# A nanobody on a mixed greasy and charged surface

How does a small binder hold a surface that is greasy in one spot and charged in the next? The target is a DUF6794 domain-containing protein from Undibacterium, and the sequence shown may be only one of its domains. The site combines nonpolar helix side chains with acidic and basic ones, and a lysine-rich loop runs alongside. Nonpolar groups want to be buried against their own kind, while charged groups want an opposite charge or water. Each binder side chain must therefore suit its immediate neighbours.

Target sequence: MIAEKMSALIPSDSPPKSKKLSGTLPRSQWPETVGETVEDLLSRLSPQDKEMIRATRREDLILFRRGLGRSISKHYGLNQGNRRLFMAACGRRCNPADAAFRIIESLWLRLRGN

The binder is a nanobody, a single antibody domain that makes contact mainly through its CDR loops.

Starting design: QVQLQESGGGLVMTGGSLRLSCAVSGRTSSLASMAWFRQAPGKEREFVSGMTLKFGRTYSADSVKDRFTISRDKTKNTVYLQMNSLKPEDTAVYYCAAAPMIYLFGFDEESSYDYWGQGTQVTVSS

Predicted starting complex, target first:
Amino acid sequence: MIAEKMSALIPSDSPPKSKKLSGTLPRSQWPETVGETVEDLLSRLSPQDKEMIRATRREDLILFRRGLGRSISKHYGLNQGNRRLFMAACGRRCNPADAAFRIIESLWLRLRGN
Amino acid sequence: QVQLQESGGGLVMTGGSLRLSCAVSGRTSSLASMAWFRQAPGKEREFVSGMTLKFGRTYSADSVKDRFTISRDKTKNTVYLQMNSLKPEDTAVYYCAAAPMIYLFGFDEESSYDYWGQGTQVTVSS
């Protein structure tokens, strides 16, 4: 424990870049809830990207639709029929873009302390 | 609707500096992101640096992150690329690009950007 105090002179910050959502998860790894999905996103996002999202007004969240939203749709299987996540995000089957946007809204709420 | 014009390119010695400018005109209030790309002869165009306009969040390719800085002058609708410690490998045509969206995971992809300038040549000699 004492050795940790010497490391305070060396930057040990969070990762400098967010971890990209690559490809599509195997079906056995698809999240089934918005909460699981948001937790995975939180584990990937850099402090700087989190702050940018947190500072965004609700009416401006649409600006993330074609970037982050498209990545969410692809990675978590919404484009491949992840019905449980659709139902969790929309309350009914919806299109992948709308489900992804609801996940972005939930992420945003989490970042603002909800 | 949106027009982009790069300037500031030219010939510079290894180790030197240049500042590129991208003047933005038209419906500039609709823009959310801007970036610089470059293309060396015989190579594919590659991402250099980008930023979100309202929040000032910046991104840079690893090869330039310690040497190049993207910035904005909101009063002039101009985005800059400050290039320091230039190397011959930085020789390329540099392009300014803009989009009405924020690309958290796609900021480095050409397909994310709707508007492009004509390019400005940067040549770094030994």

Residues are numbered sequentially along each chain, not by an antibody scheme. The structures are computer models, and the binding effects are predictions from scoring those modelled interfaces; nothing here is measured.

## The CDR1 and CDR2 loops, with Asp114 of CDR3

What happens when the binder's CDR1 takes A32F while its CDR3 takes D114Y?

This variant is predicted to impair binding strongly, so the starting design remains the best design so far. There, the binder's Ala32 packs on the target's Leu63, and its Asp114 forms a salt bridge with the target's Arg66. The model finds no reliable placement for the variant, so its new contacts cannot be read. Losing the negative charge opposite Arg66 may contribute, but the two swaps are not separated.

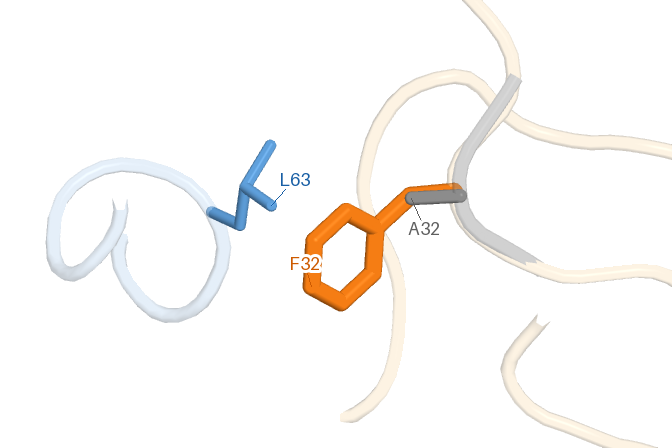
A32F laid onto the earlier design's pose, with the old side chain gray, the new one orange and the target's Leu63 blue. These views use one predicted model apiece and draw its polar contacts as dashes; the text goes by what most predictions agree on, which may be fewer bonds.

What if R57H in the binder's CDR2 is paired with D114Q in CDR3?

Binding is again predicted to be strongly impaired, and the starting design stays in place. The binder's Arg57 packs on the target's Gln48 and Met52 and pairs with its Asp49, while Asp114 pairs with Arg66. This variant has no trustworthy modelled placement either. Both swaps weaken or remove a charge that has an opposite partner, which is a plausible cause, though neither can be blamed alone.

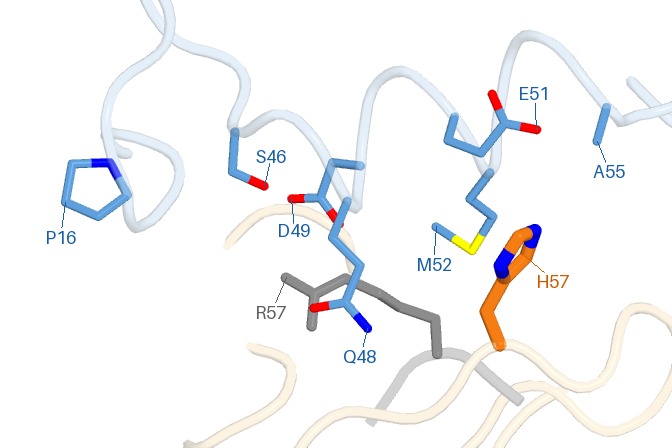
R57H beside the target's Gln48, Asp49 and Met52, among other nearby residues.

## CDR3 at Phe105 and Ala99

Phe105 lies in the binder's CDR3. How does the smaller, non-aromatic side chain of F105L fare?

This single swap is predicted to impair binding strongly and is not kept. Phe105 packs on the target's Lys20, Leu21 and Leu68; Leu105 keeps the two leucines but loses Lys20. The binder's Leu104 also loses its contact with Leu68. A new salt bridge from the binder's Asp108 to Lys20 evidently does not compensate. The likely reason is that leucine is too small to cover what the aromatic ring covers.

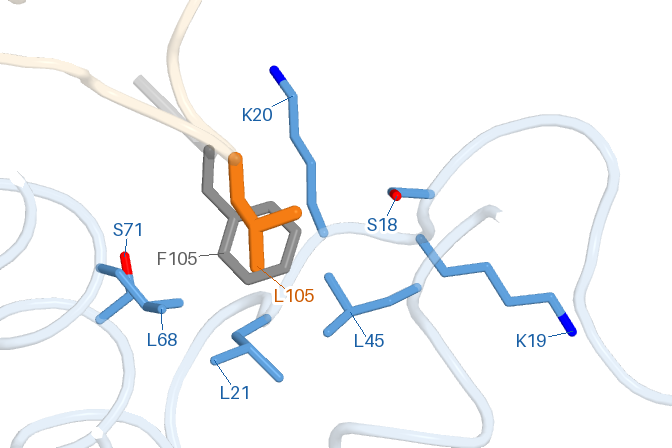
F105L beside the target's Lys20, Leu21 and Leu68, among other nearby residues.

Near the start of the binder's CDR3 sits Ala99. What does the small polar swap A99S do?

It is predicted to improve binding, and the design carrying Ser99 becomes the best design so far. Neither alanine nor serine has a steady contact with the target, so the contacts leave the gain unexplained.

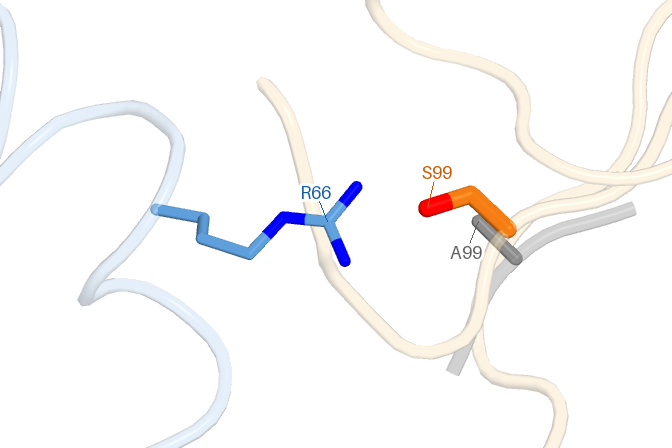
A99S with the target's Arg66.

## CDR2 and CDR3 against the target's helices

Returning to CDR2, what follows from Y59V, which trades a polar aromatic side chain for a small nonpolar one?

Predicted binding is about unchanged, and the swap is not carried forward. Tyr59 makes a hydrogen bond to the target's Asp49; Val59 has no steady contact. Elsewhere, the binder's Lys54 loses its salt bridge with the target's Asp60 along with an unfavourable approach to the target's Arg57, and the binder's Phe55 loses Thr56. In return, the binder's Arg57 now packs on Asp49, and Ser99 hydrogen-bonds to Arg66. These gains and losses may roughly cancel.

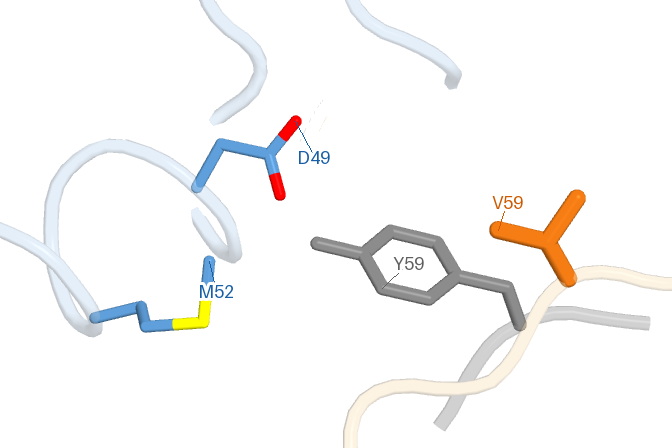
Y59V beside the target's Asp49 and Met52.

Can the binder's CDR3 take two smaller polar side chains at once, Y103Q and F105S?

This variant is predicted to impair binding strongly, so the best design so far does not change. Tyr103 packs on the target's Arg66 and Gly67 and hydrogen-bonds to Arg66; Gln103 has only a marginal contact with Met52. Phe105 packs on a stretch from Ser18 to Leu21 and on Leu68, whereas Ser105 offers just a hydrogen bond to Ser71. Lost aromatic surface is the probable cause, and F105L has already shown that position 105 is sensitive. The share due to Y103Q is unknown.

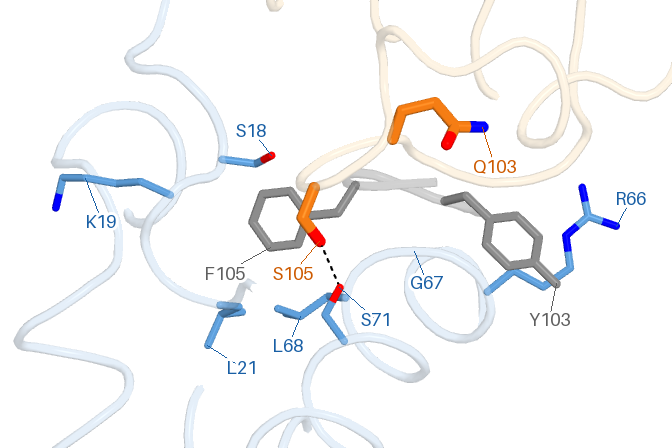
Y103Q and F105S beside the target's Leu21, Arg66, Gly67, Leu68 and Ser71, among others.

What if CDR2 takes K54R, which keeps its charge, together with R57Y, which does not?

Binding is predicted to be impaired, and neither swap is kept. Arg54 retains the contacts of Lys54: a salt bridge with the target's Asp60 and a like charge near the target's Arg57. The binder's Tyr57 still packs on Gln48 and Met52 but loses the salt bridge with Asp49. That loss is the more visible change, though the pair alone cannot prove it decisive.

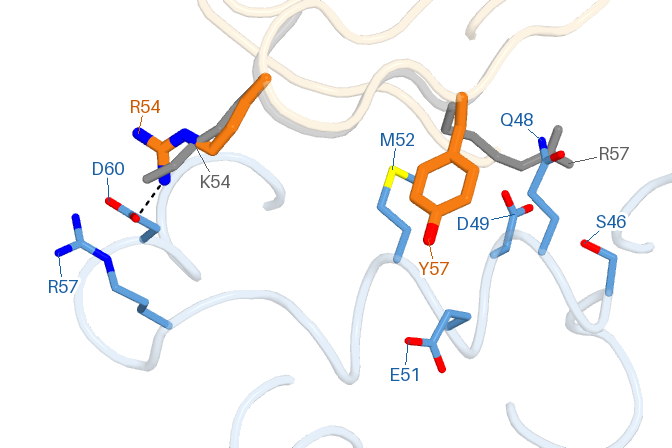
K54R and R57Y beside the target's Gln48, Asp49, Met52, Arg57 and Asp60, among others.

How does the interface respond to R57S in CDR2 combined with L104D in CDR3?

The prediction is a strong impairment, and the best design so far stands. Its Arg57 pairs with the target's Asp49, and its Leu104 packs on Asp49, Met52, Ile53, Phe64 and Leu68. The variant has no dependable modelled placement. It removes a positive charge near Asp49 and puts a negative one there, which probably hurts, but the effects of the two swaps remain entangled.

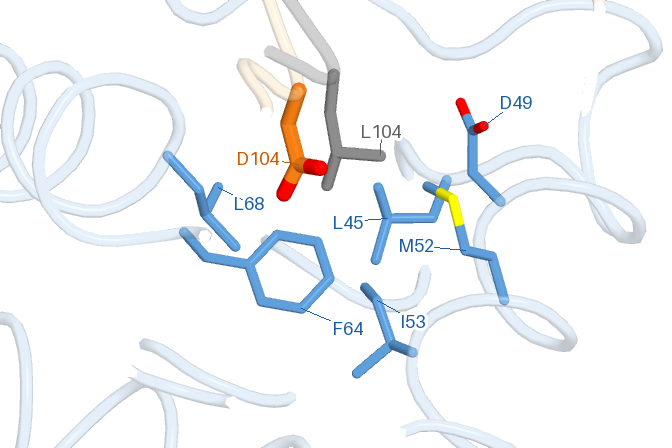
L104D laid onto the earlier design's pose, beside the target's Asp49, Met52, Ile53, Phe64 and Leu68, among others.

And R57Y by itself, with Lys54 left alone?

This swap is predicted to impair binding and is dropped. Tyr57 packs on the target's Gln48 and Met52 and adds Glu51, while the backbone of the binder's Thr58 gains a hydrogen bond to Gln48. What disappears is the salt bridge with Asp49. The inference is that the extra packing by a neutral side chain does not repay the lost charge pairing.

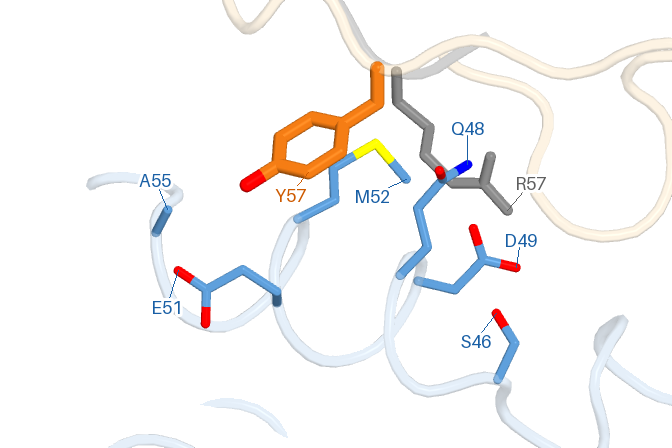
R57Y beside the target's Gln48, Asp49, Glu51 and Met52, among others.

## Met101 and Ile102 in CDR3

In the middle of the binder's CDR3, what do M101E and I102F do together?

They are predicted to impair binding strongly, and the design reverts. Glu101 keeps the packing of Met101 on the target's Leu63 and Arg66, and adds a salt bridge with Arg66 and a hydrogen bond to its backbone. Phe102 keeps the backbone pairing with Leu63 and the packing on Leu63 and Phe64, but loses Met52. The binder's Phe55 also loses Thr56, while the backbone of Ser60 gains a hydrogen bond to Lys17. The lost Met52 contact may matter, yet these contacts do not account for so large a drop.

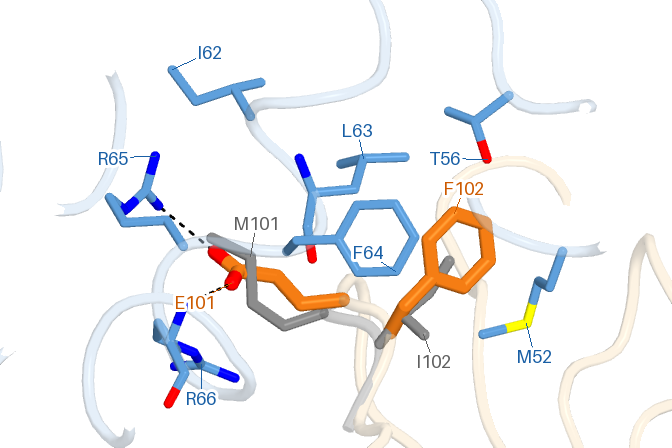
M101E and I102F beside the target's Met52, Leu63, Phe64 and Arg66, among others.

## The basic positions of CDR2

What does the binder lose or gain when K54S removes a positive charge from CDR2?

Predicted binding stays about the same, so Lys54 is retained. Ser54 has no steady contact with the target. The swap gives up the salt bridge with the target's Asp60 but also relieves the like charge near the target's Arg57, and these two effects may offset each other.

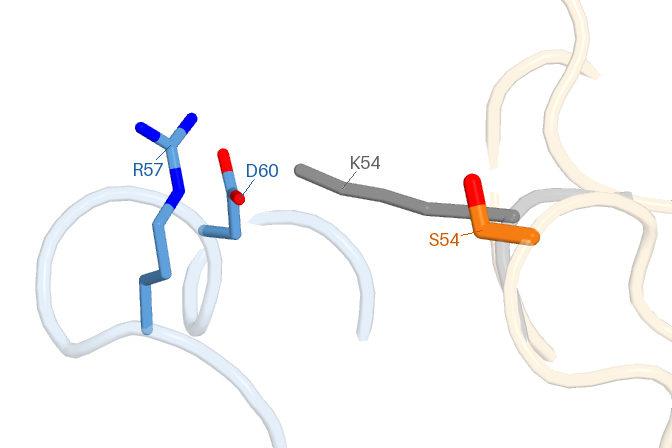
K54S beside the target's Arg57 and Asp60.

Is one basic side chain as good as another at position 57, as R57K asks?

The prediction is about level, and the best design so far keeps Arg57. Lys57 packs on the target's Gln48 but no longer on Met52, and its salt bridge with Asp49 is gone from the model. Tyr59 loses its hydrogen bond to Asp49, and Leu104 loses Met52 and Leu68. Those losses would suggest a worse result; the positive charge that lysine preserves near acidic Asp49 may help explain why none appears.

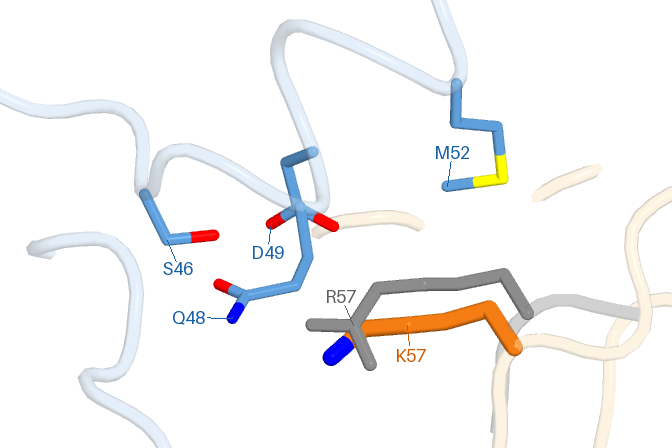
R57K beside the target's Gln48, Asp49 and Met52, among others.

## CDR3 from position 104 to 111

L104I only rearranges a nonpolar side chain in the binder's CDR3. Does the shape matter?

The swap is predicted to improve binding, and Ile104 joins Ser99 in the best design so far. Ile104 packs on the target's Asp49, Met52, Ile53 and Phe64, as Leu104 does, but gives up Leu68. It remains nonpolar among mostly nonpolar neighbours, which suits the site, but the contact list does not explain the gain.

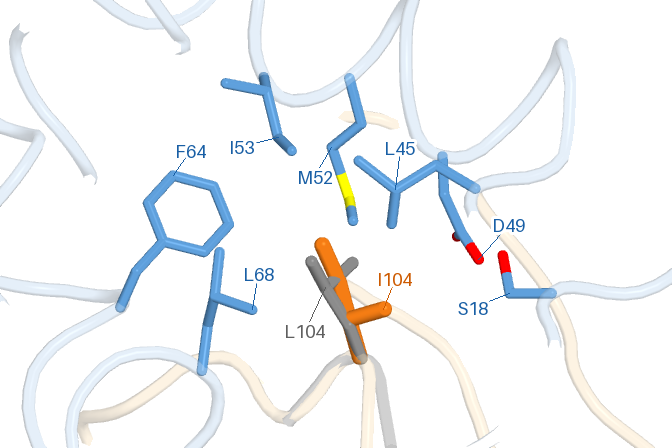
L104I beside the target's Asp49, Met52, Ile53, Phe64 and Leu68, among others.

Further along CDR3, what does the added negative charge of S111E do?

Predicted binding is essentially unchanged, and the swap is not adopted. Neither serine nor glutamate has a steady contact with the target, which fits the flat result.

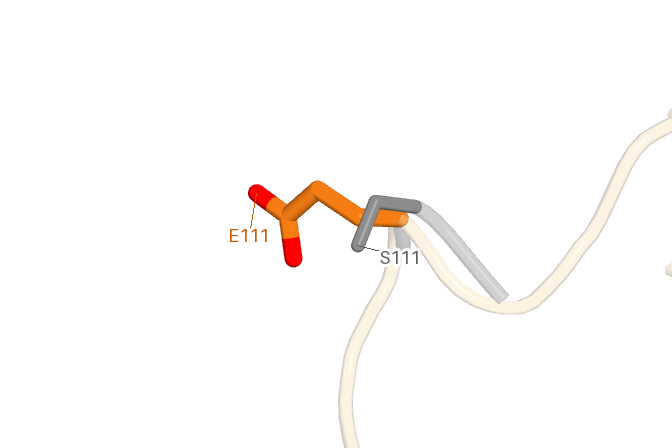
S111E, with no target residue close enough to be drawn.

## CDR2 and CDR3 changed together

What comes of T52V in CDR2 alongside G106T in CDR3?

The pair is predicted to improve binding, and both swaps enter the best design so far. Val52 packs on the target's Met52, as Thr52 does, and its fully nonpolar side chain may suit that neighbour better. Thr106 comes only marginally near Gly67 and Ser71, where Gly106 has no steady contact. The binder's Tyr59 now also packs on Asp49, and Phe105 on Leu45. How the credit divides is unknown.

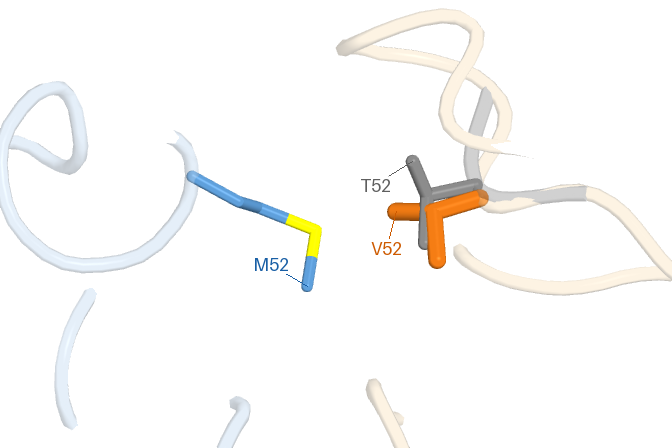
T52V beside the target's Met52.

What if two aromatic side chains are exchanged for others, Y59F in CDR2 and Y103W in CDR3?

This variant is predicted to impair binding and is set aside. Phe59 loses the hydrogen bond to the target's Asp49 and keeps only a slight contact with it. Trp103 packs on Arg66 and Gly67 just as Tyr103 does, and Ile104 gains Leu45. The missing hydrogen bond is a candidate cause, but Y59V lost it earlier at no predicted cost, so the blame stays open.

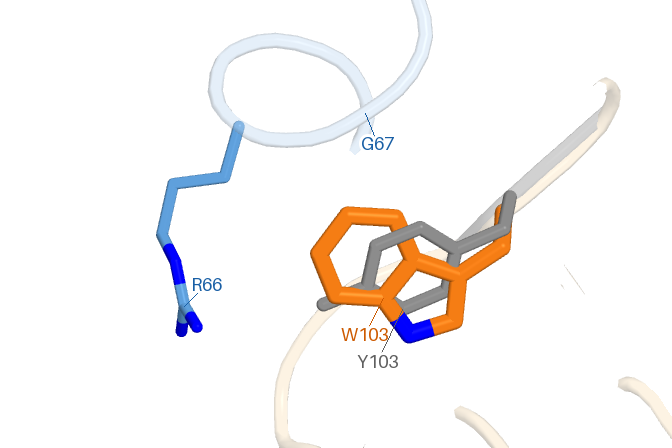
Y103W beside the target's Arg66 and Gly67.

## CDR3 over the nonpolar patch and Arg66

How does position 102 take a negative charge in I102E?

This lone swap is predicted to impair binding strongly, and Ile102 stays. Glu102 keeps the backbone hydrogen bond with the target's Leu63 and the packing on Leu63 and Phe64, but loses Met52. Tyr103 also loses its packing on Arg66. The likely problem is a charged group set among nonpolar side chains.

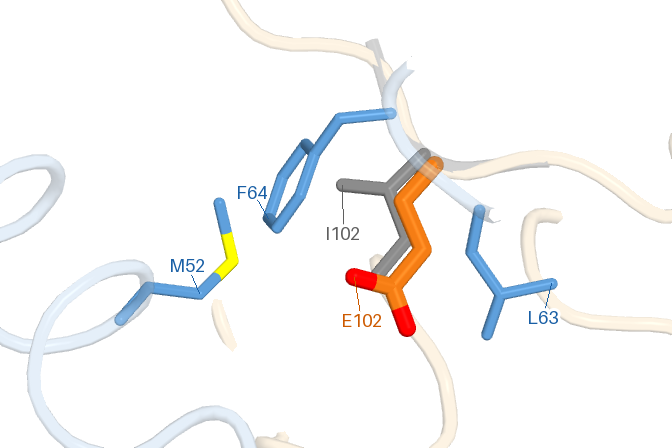
I102E beside the target's Met52, Leu63 and Phe64.

What do Y103R and D114S do to the surroundings of the target's Arg66?

Together they are predicted to impair binding, and neither is kept. Arg103 hydrogen-bonds to the backbone of Arg66 and packs on Gly67, but no longer packs on Arg66. Ser114 has no steady contact, so the salt bridge from Asp114 is lost. Adding a positive charge and removing a negative one both look unfavourable near Arg66, though their shares cannot be told apart.

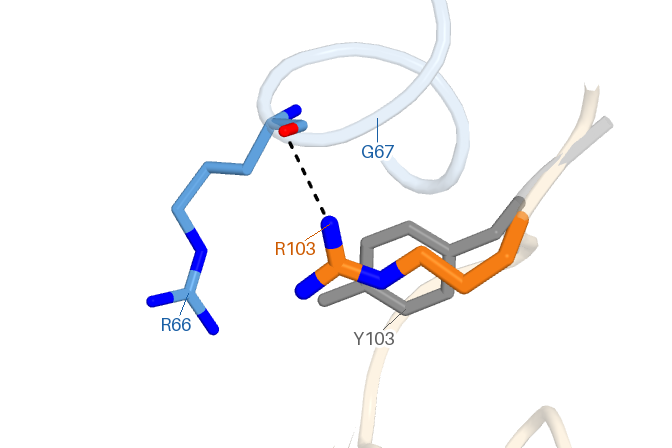
Y103R beside the target's Arg66 and Gly67.

With Arg57 intact, what does I104D do in CDR3?

It is predicted to impair binding, so the best design so far keeps Ile104. Asp104 holds on to the target's Phe64 but loses Met52 and Ile53, and now places a like charge near Asp49. The binder's Arg57 gains a hydrogen bond to Ser46, without rescuing the result. Charge repulsion and lost nonpolar packing are the probable reasons.

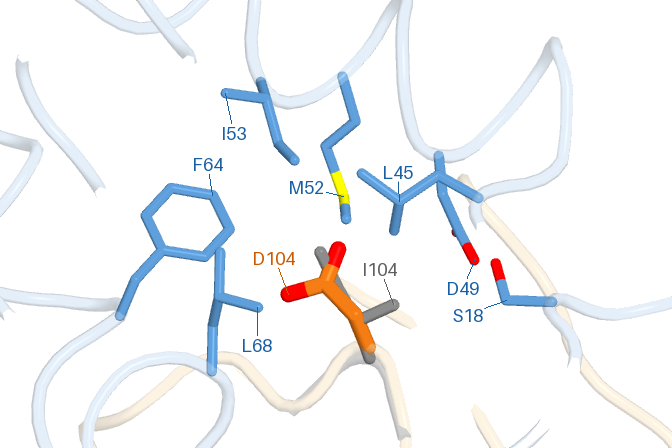
I104D beside the target's Asp49, Met52, Ile53 and Phe64, among others.

## The complete interface

The overall best design carries A99S, L104I, T52V and G106T, and is predicted to bind far better than the starting design.

Final design: QVQLQESGGGLVMTGGSLRLSCAVSGRTSSLASMAWFRQAPGKEREFVSGMVLKFGRTYSADSVKDRFTISRDKTKNTVYLQMNSLKPEDTAVYYCAASPMIYIFTFDEESSYDYWGQGTQVTVSS

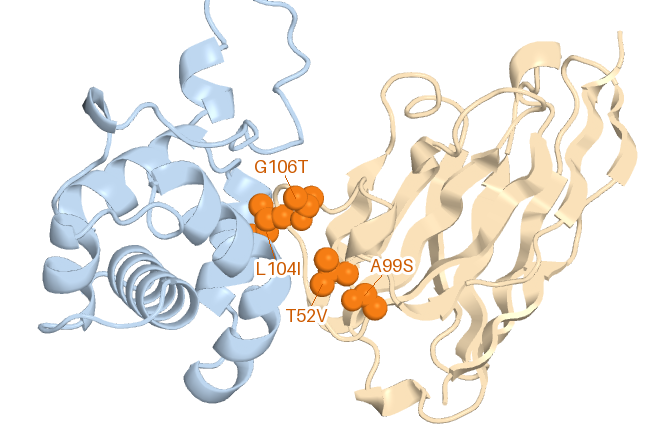
The whole final complex, with the target pale blue, the binder pale orange and the side chains that differ from the start as orange spheres.

## What this target wants from a binder

The predictions favor a nonpolar core in CDR3. Position 102 wants isoleucine against the target's Met52, Leu63 and Phe64, and glutamate should be avoided there; phenylalanine is doubtful, having been tried only alongside M101E. Position 104 wants a branched nonpolar side chain, with isoleucine ahead of leucine, and aspartate is a poor choice so close to the target's Asp49. Position 105 wants the broad aromatic surface of phenylalanine along the lysine-rich loop and Leu68, since even leucine falls well short.

In CDR2, position 57 favors a positive charge near Asp49: lysine is predicted to match arginine, while tyrosine is worse. Position 54 tolerates the loss of its charge. Valine at position 52 suits Met52, but its benefit is not separated from that of G106T.

Other lessons are less certain. Keeping Asp114 opposite the target's Arg66 is sensible, but every swap there came with another. The same holds for Tyr103. Tyr59 can become valine without predicted cost, and its change to phenylalanine was never tested alone. Finally, A99S is a reminder that a swap without steady target contact can still raise the prediction, for reasons the contacts do not reveal.